Scientist: The target is a DUF6504 domain-containing protein: MAKILEKPEELKVTVNIQGVPLTLARNGDRQRITRVYEQWQKIEQWFGRELSRHYFRVKTNKGMVCDIYRDTPGSSWYLFRIHD

The starting minibinder is: NFFAGMSEEELERLMDDFFGEDHPGFLRFMRRLFPEGEGPELVRDLPPRARRVMKRHFNIFMALAAEEGADPDLAFIVFHRFMRRHFFRHQ

All structures and outcomes here are computed predictions, not measurements.

I only have budget for candidates that improve binding. Does F58Y+D73Y+F79V+R81E in the binder qualify?

Colleague: It doesn't; predicted binding drops sharply. In the starting design, our template, F58 rests against target F47 and R49, D73 forms a salt bridge with that arginine, F79 meets target W46, and R81 meets target Y78. The candidate cannot be placed reliably. Losing the salt bridge or the ring beside W46 could matter, but no substitution is isolated.

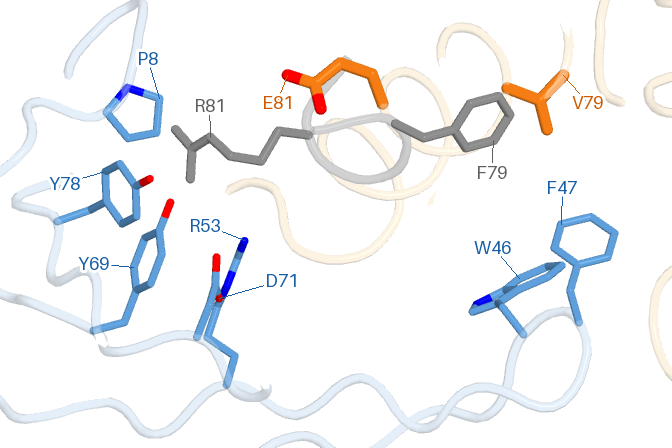
Binder R81E and F79V are shown with target W46, F47, D71 and Y78, with old side chains gray, new ones orange and target residues blue. Dashes in these pictures mark polar contacts in a single prediction; the description keeps to bonds found in a majority of the models.

Scientist: Rate I77L for its effect on binding.

Colleague: Neutral, most likely; predicted binding is about the same, so the template stays. On binder helix 4, isoleucine touches target P73, whereas leucine touches target L51. Binder R81 gains a salt bridge to target D71, and binder Q91 moves its hydrogen bond from target E44 to K42. These exchanges seem to balance out.

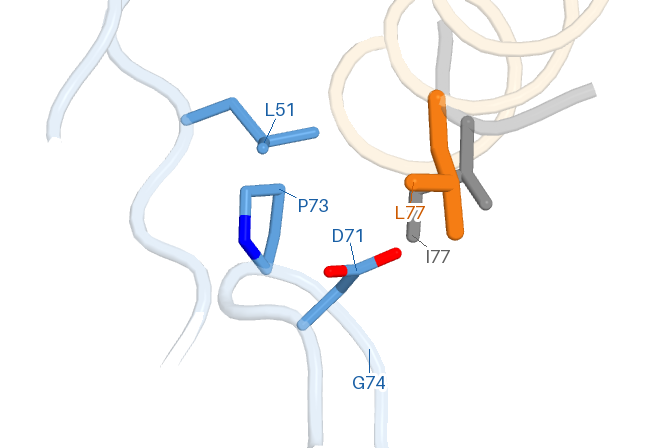
Binder I77L is shown with target L51, D71, P73 and G74.

Scientist: Say whether I77Y raises binding.

Colleague: It doesn't; modelled binding is flat. Tyrosine keeps the contact with target P73 and also reaches target L51, D71 and G74. There appears to be room for a larger side chain, but covering more surface brings no evident reward. The template keeps isoleucine.

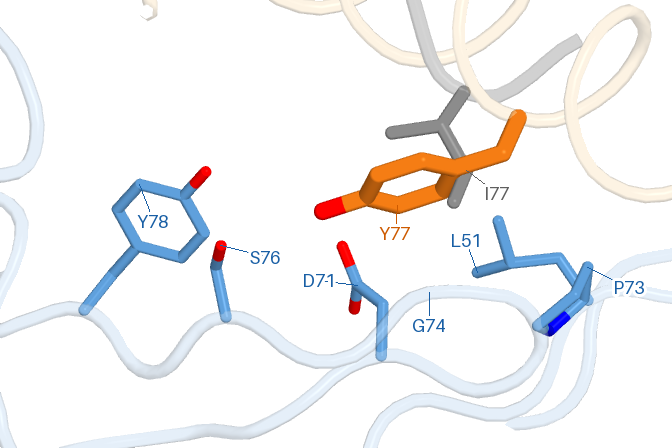
Binder I77Y is shown with target L51, D71, P73 and G74.

Scientist: Does P72Y+H80V+R81M+M83I qualify as an improvement?

Colleague: It doesn't; expected binding falls a long way. Along the template's helix 4, P72 grazes target R49, H80 hydrogen-bonds to target E44 while lying against W46 and L51, R81 meets target Y78, and M83 meets target W46. No dependable arrangement emerges for the candidate. Valine cannot make histidine's hydrogen bond, which is one possible cause among several.

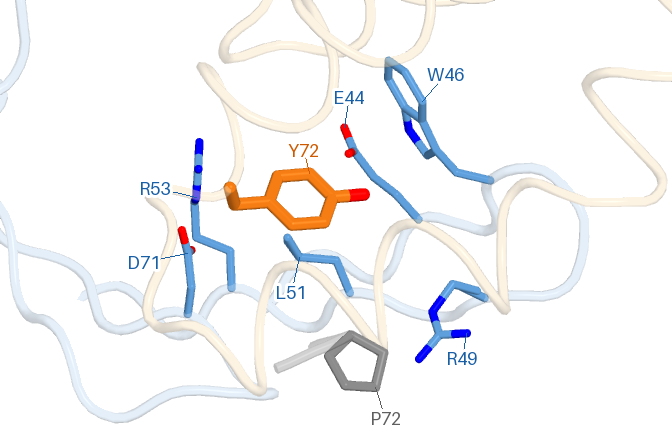
Binder P72Y is overlaid on the template's pose, with target E44, W46, R49 and L51.

Scientist: How would you rate F76Y?

Colleague: Very harmful, most likely, going by the prediction. F76 on binder helix 4 nestles among target W46, R49, E50 and L51, and with tyrosine the binding mode becomes uncertain. Only a hydroxyl is added, so I infer that the site lacks either the room for it or a partner to offset burying a polar group.

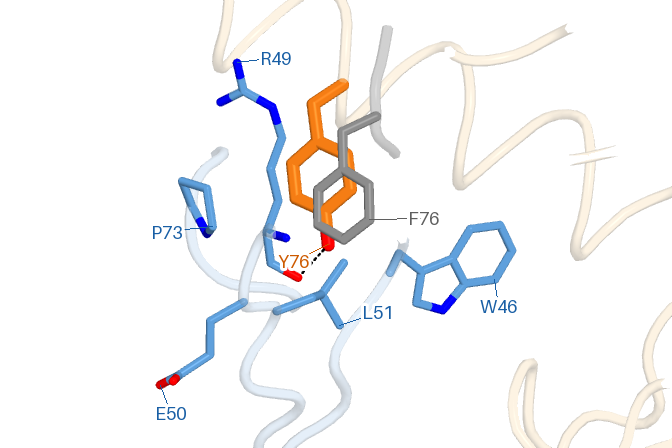
Binder F76Y is shown with target W46, R49, E50, L51 and P73.

Scientist: Say whether E8V+E9R+V43I raises binding.

Colleague: It doesn't; computed binding is about level, and the template stays. Binder loop position 43 touches target W46 and F47 with either side chain. On helix 1, E8V removes a hydrogen bond to target Y78 but also a likely repulsion from target E10, while position 9 has no lasting contact either way. Binder M62 loses target R49, and binder Q91 loses target K42 and E44, without an evident net cost.

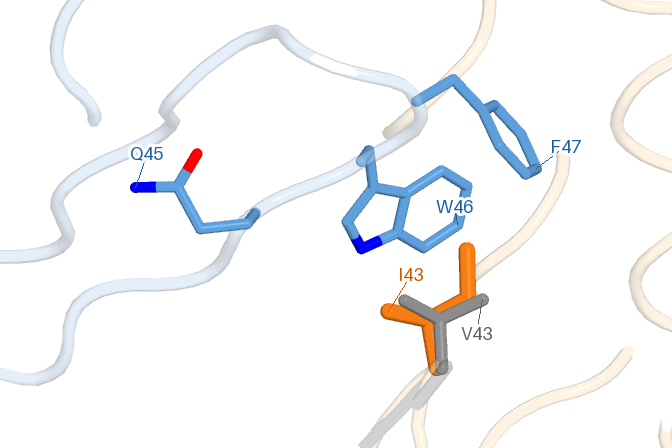
Binder V43I is shown with target Q45, W46 and F47.

Scientist: My budget covers only gains in binding. Does E36L qualify?

Colleague: It doesn't; predicted binding is flat. Neither glutamate nor leucine at this binder loop position engages the target consistently, so the added hydrophobic surface presumably has nothing there to cover. The template keeps E36.

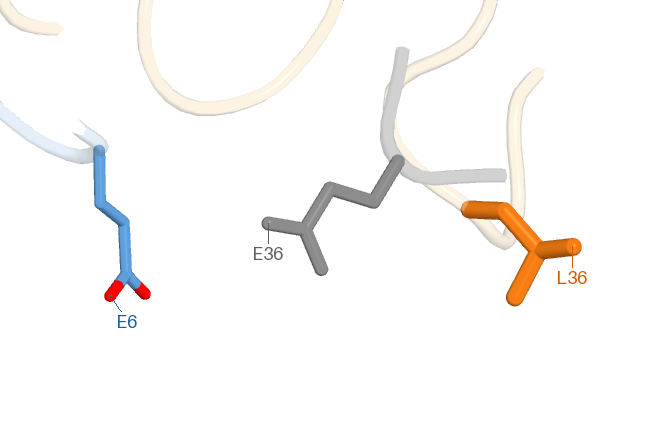
Binder E36L is shown with target E6.

Scientist: Rate M62H+P72W+F88L.

Colleague: Harmful, most likely, with a large predicted loss. In the template, M62 on helix 3 leans on target R49, P72 just brushes it, and loop residue F88 helps cover target W46. The candidate has no trustworthy placement. Crowding near R49 or thinner cover over W46 could be responsible, but the effects cannot be separated.

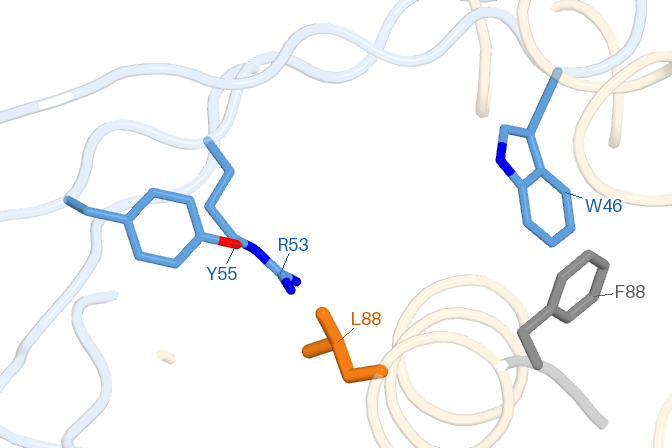
Binder F88L is overlaid on the template's pose, with target W46, R53 and Y55.

Scientist: Say whether H80R raises binding.

Colleague: It does, in the prediction, and this becomes the template. Histidine's hydrogen bond to target E44 gives way to a salt bridge, while arginine still lies against target W46 and L51. The charge pairing plausibly outweighs having the target's positive R53 nearby. Elsewhere, binder F76 gains target P73, binder M54 loses target W46, and binder Q91 loses target K42 and E44.

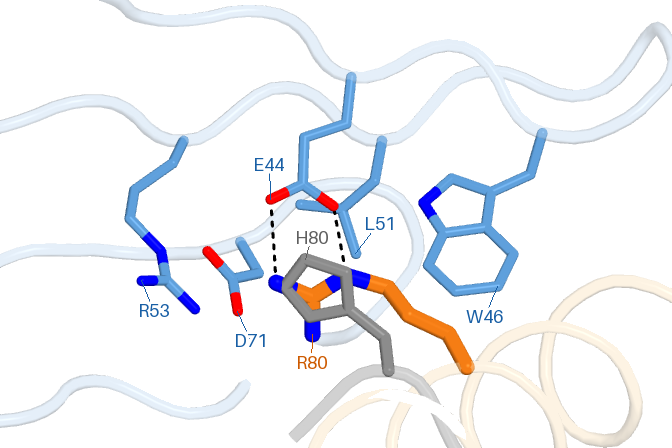
Binder H80R is shown with target E44, W46, L51 and R53.

Scientist: Does K55I+M62D+I77S+R80K qualify for my budget?

Colleague: It doesn't; modelled binding goes down steeply. The template's K55, M62 and I77 touch target F47, R49 and P73 respectively, and its R80 pairs with target E44. The candidate's contacts are unresolved. Lysine preserves the charge at 80, but its different reach, or poorer packing from the short, polar aspartate and serine, might weaken the fit.

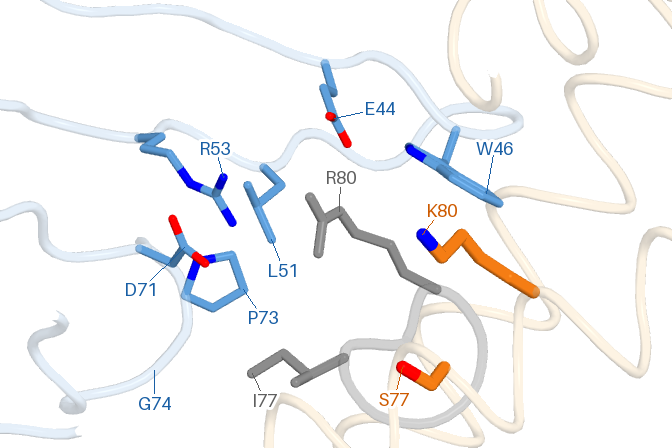
Binder R80K and I77S are overlaid on the template's pose, with target E44, W46, L51 and P73.

Scientist: Rate F34V+N59E+H90P as a modification.

Colleague: Beneficial, most likely; predicted binding improves, and all three join H80R in the template. Binder positions 34 and 90 are in loops and 59 is on helix 3, and none holds a target contact before or after. However, binder Q91 now hydrogen-bonds to target E44 and R53. The neighbouring proline might steady the tail, though no single substitution can take the credit.

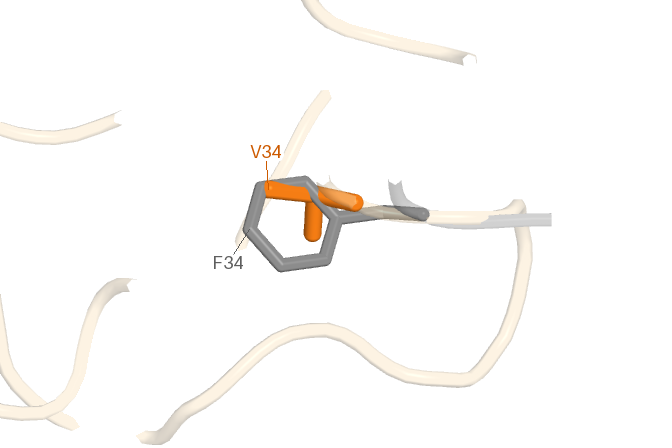
Binder F34V is shown, with no target residue close enough to draw.

Scientist: Say whether R80M raises binding.

Colleague: It doesn't; it lowers expected binding greatly, and the binder's position becomes unclear. Methionine is long and could in principle lie against target W46 and L51, but it cannot replace the salt bridge to target E44. Since histidine also offers E44 a hydrogen bond, this position seems to need a polar partner for that carboxylate.

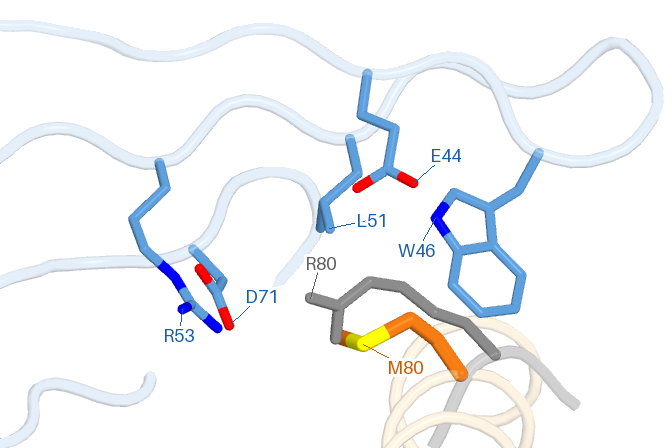
Binder R80M is shown with target E44, W46, L51 and R53.

Scientist: I can only fund improvements. Does D16E+F29Y+I77V+R84Y qualify?

Colleague: It doesn't; computed binding is far weaker. Binder D16 on helix 1 and F29 on helix 2 have no regular target partner, while I77 touches target P73. R84 on helix 4 forms a salt bridge with target E44 and flanks target W46. The candidate gives no credible complex to inspect. Losing that bridge is a reasonable suspect, though the other substitutions may contribute.

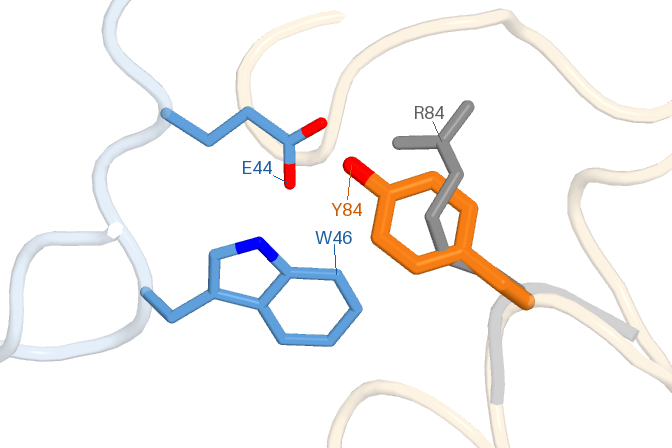
Binder R84Y is overlaid on the template's pose, with target E44 and W46.

Scientist: What is your rating of G20S?

Colleague: Harmful, most likely, and by a wide predicted margin. Neither residue at this binder loop position keeps contact with the target, and the only gain is binder R51 against target F47. The contacts don't explain the loss. Glycine may permit a backbone turn that serine strains, but that is conjecture.

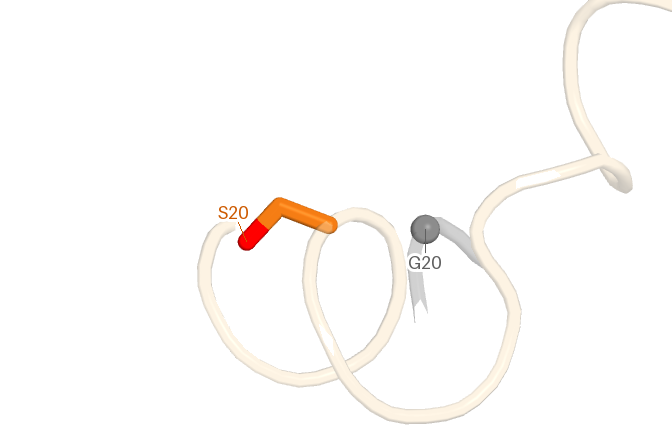
Binder G20S is shown, with no target residue near enough to draw.

Scientist: Say whether V43W+F76Q+I77T raises binding.

Colleague: It doesn't; it lowers modelled binding severely. The template's V43 touches target W46 and F47, its F76 sits among target W46, R49, E50, L51 and P73, and its I77 also meets P73. Where the candidate sits is uncertain. Polar glutamine at 76 would fit the concern raised by F76Y, but the bulky tryptophan or the threonine could hurt too.

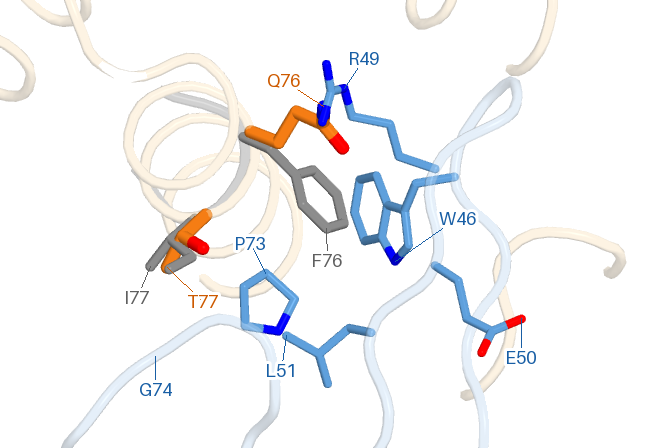
Binder F76Q and I77T are overlaid on the template's pose, with target W46, R49, L51 and P73.

Scientist: Does N1G+F2P+E8R+E67R earn a place in my budget?

Colleague: It qualifies; predicted binding goes up, and all four enter the template. Binder positions 1 and 2 in the opening loop, 8 on helix 1 and 67 on helix 3 lack persistent target contacts in both designs. Binder R51 gains contact with target F47, but it does so with G20S too, so that is not a sufficient explanation. The binder becomes more positive, which might matter, but the cause remains open.

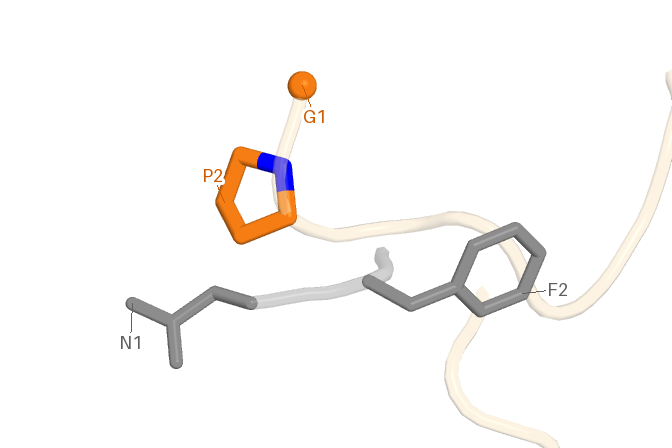
Binder N1G and F2P are shown with the old binder overlaid on the new pose and no target residue close enough to draw.

Scientist: Rate V43I+D73G+I77H+R84K.

Colleague: Harmful, most likely; expected binding falls heavily, so the template stays. Its V43 touches target W46 and F47, its D73 and I77 touch target P73, and its D73 and R84 form salt bridges with target R49 and E44 respectively. The new contacts cannot be assigned reliably. V43I is tolerated in an earlier combination, which points toward the others. Glycine removes a charge partner and may loosen helix 4, though its effect is not isolated.

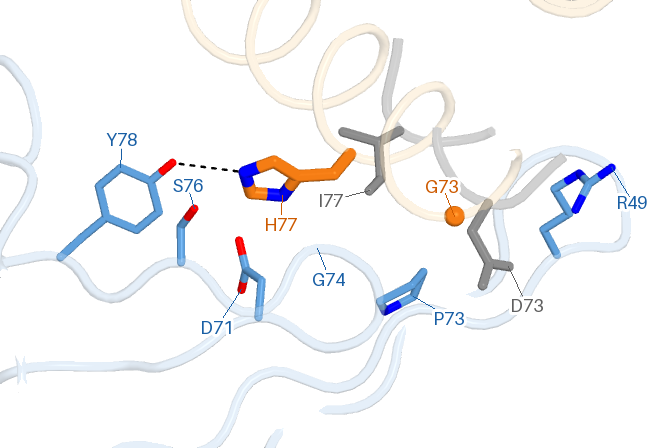
Binder I77H and D73G are shown with target R49, D71, P73 and G74.

Scientist: Which design is best overall?

Colleague: The one carrying N1G+F2P+E8R+F34V+N59E+E67R+H80R+H90P, which is predicted to bind far better than the start, with a confidently modelled interface. Its sequence is: GPFAGMSREELERLMDDFFGEDHPGFLRFMRRLVPEGEGPELVRDLPPRARRVMKRHFEIFMALAAREGADPDLAFIVFRRFMRRHFFRPQ

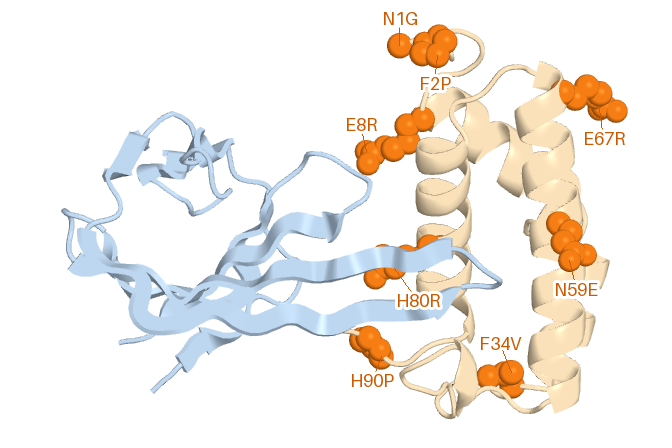
The whole final complex is shown with the target pale blue, the binder pale orange and side chains that differ from the start as orange spheres.

Scientist: What does this target want from a binder?

Colleague: The predictions favor hydrophobic cover over the target's W46 and F47, bordered by complementary charges. Binder V43, F76, F79, M83 and F88 surround W46, while binder V43, M54, F58 and the long side chains of R51 and K55 meet F47. Binder R80 and R84 pair with target E44, and binder Q91 hydrogen-bonds to target E44 and R53. Binder D73 pairs with target R49, which binder F58 and M62 also flank.

The clearest preferences are on binder helix 4: phenylalanine at 76, and a partner for target E44 at 80, with arginine ahead of histidine. Position 77 accepts isoleucine, leucine or tyrosine about equally. Support for the other interface positions is weaker, resting on modelled contacts and combined substitutions.

The predictions argue against adding a hydroxyl at 76, putting a nonpolar side chain at 80, or replacing several contact residues together. They also favor keeping the binder's G20 and both retained groups of substitutions outside the contact surface, so a position that doesn't touch the target should not be assumed free to change.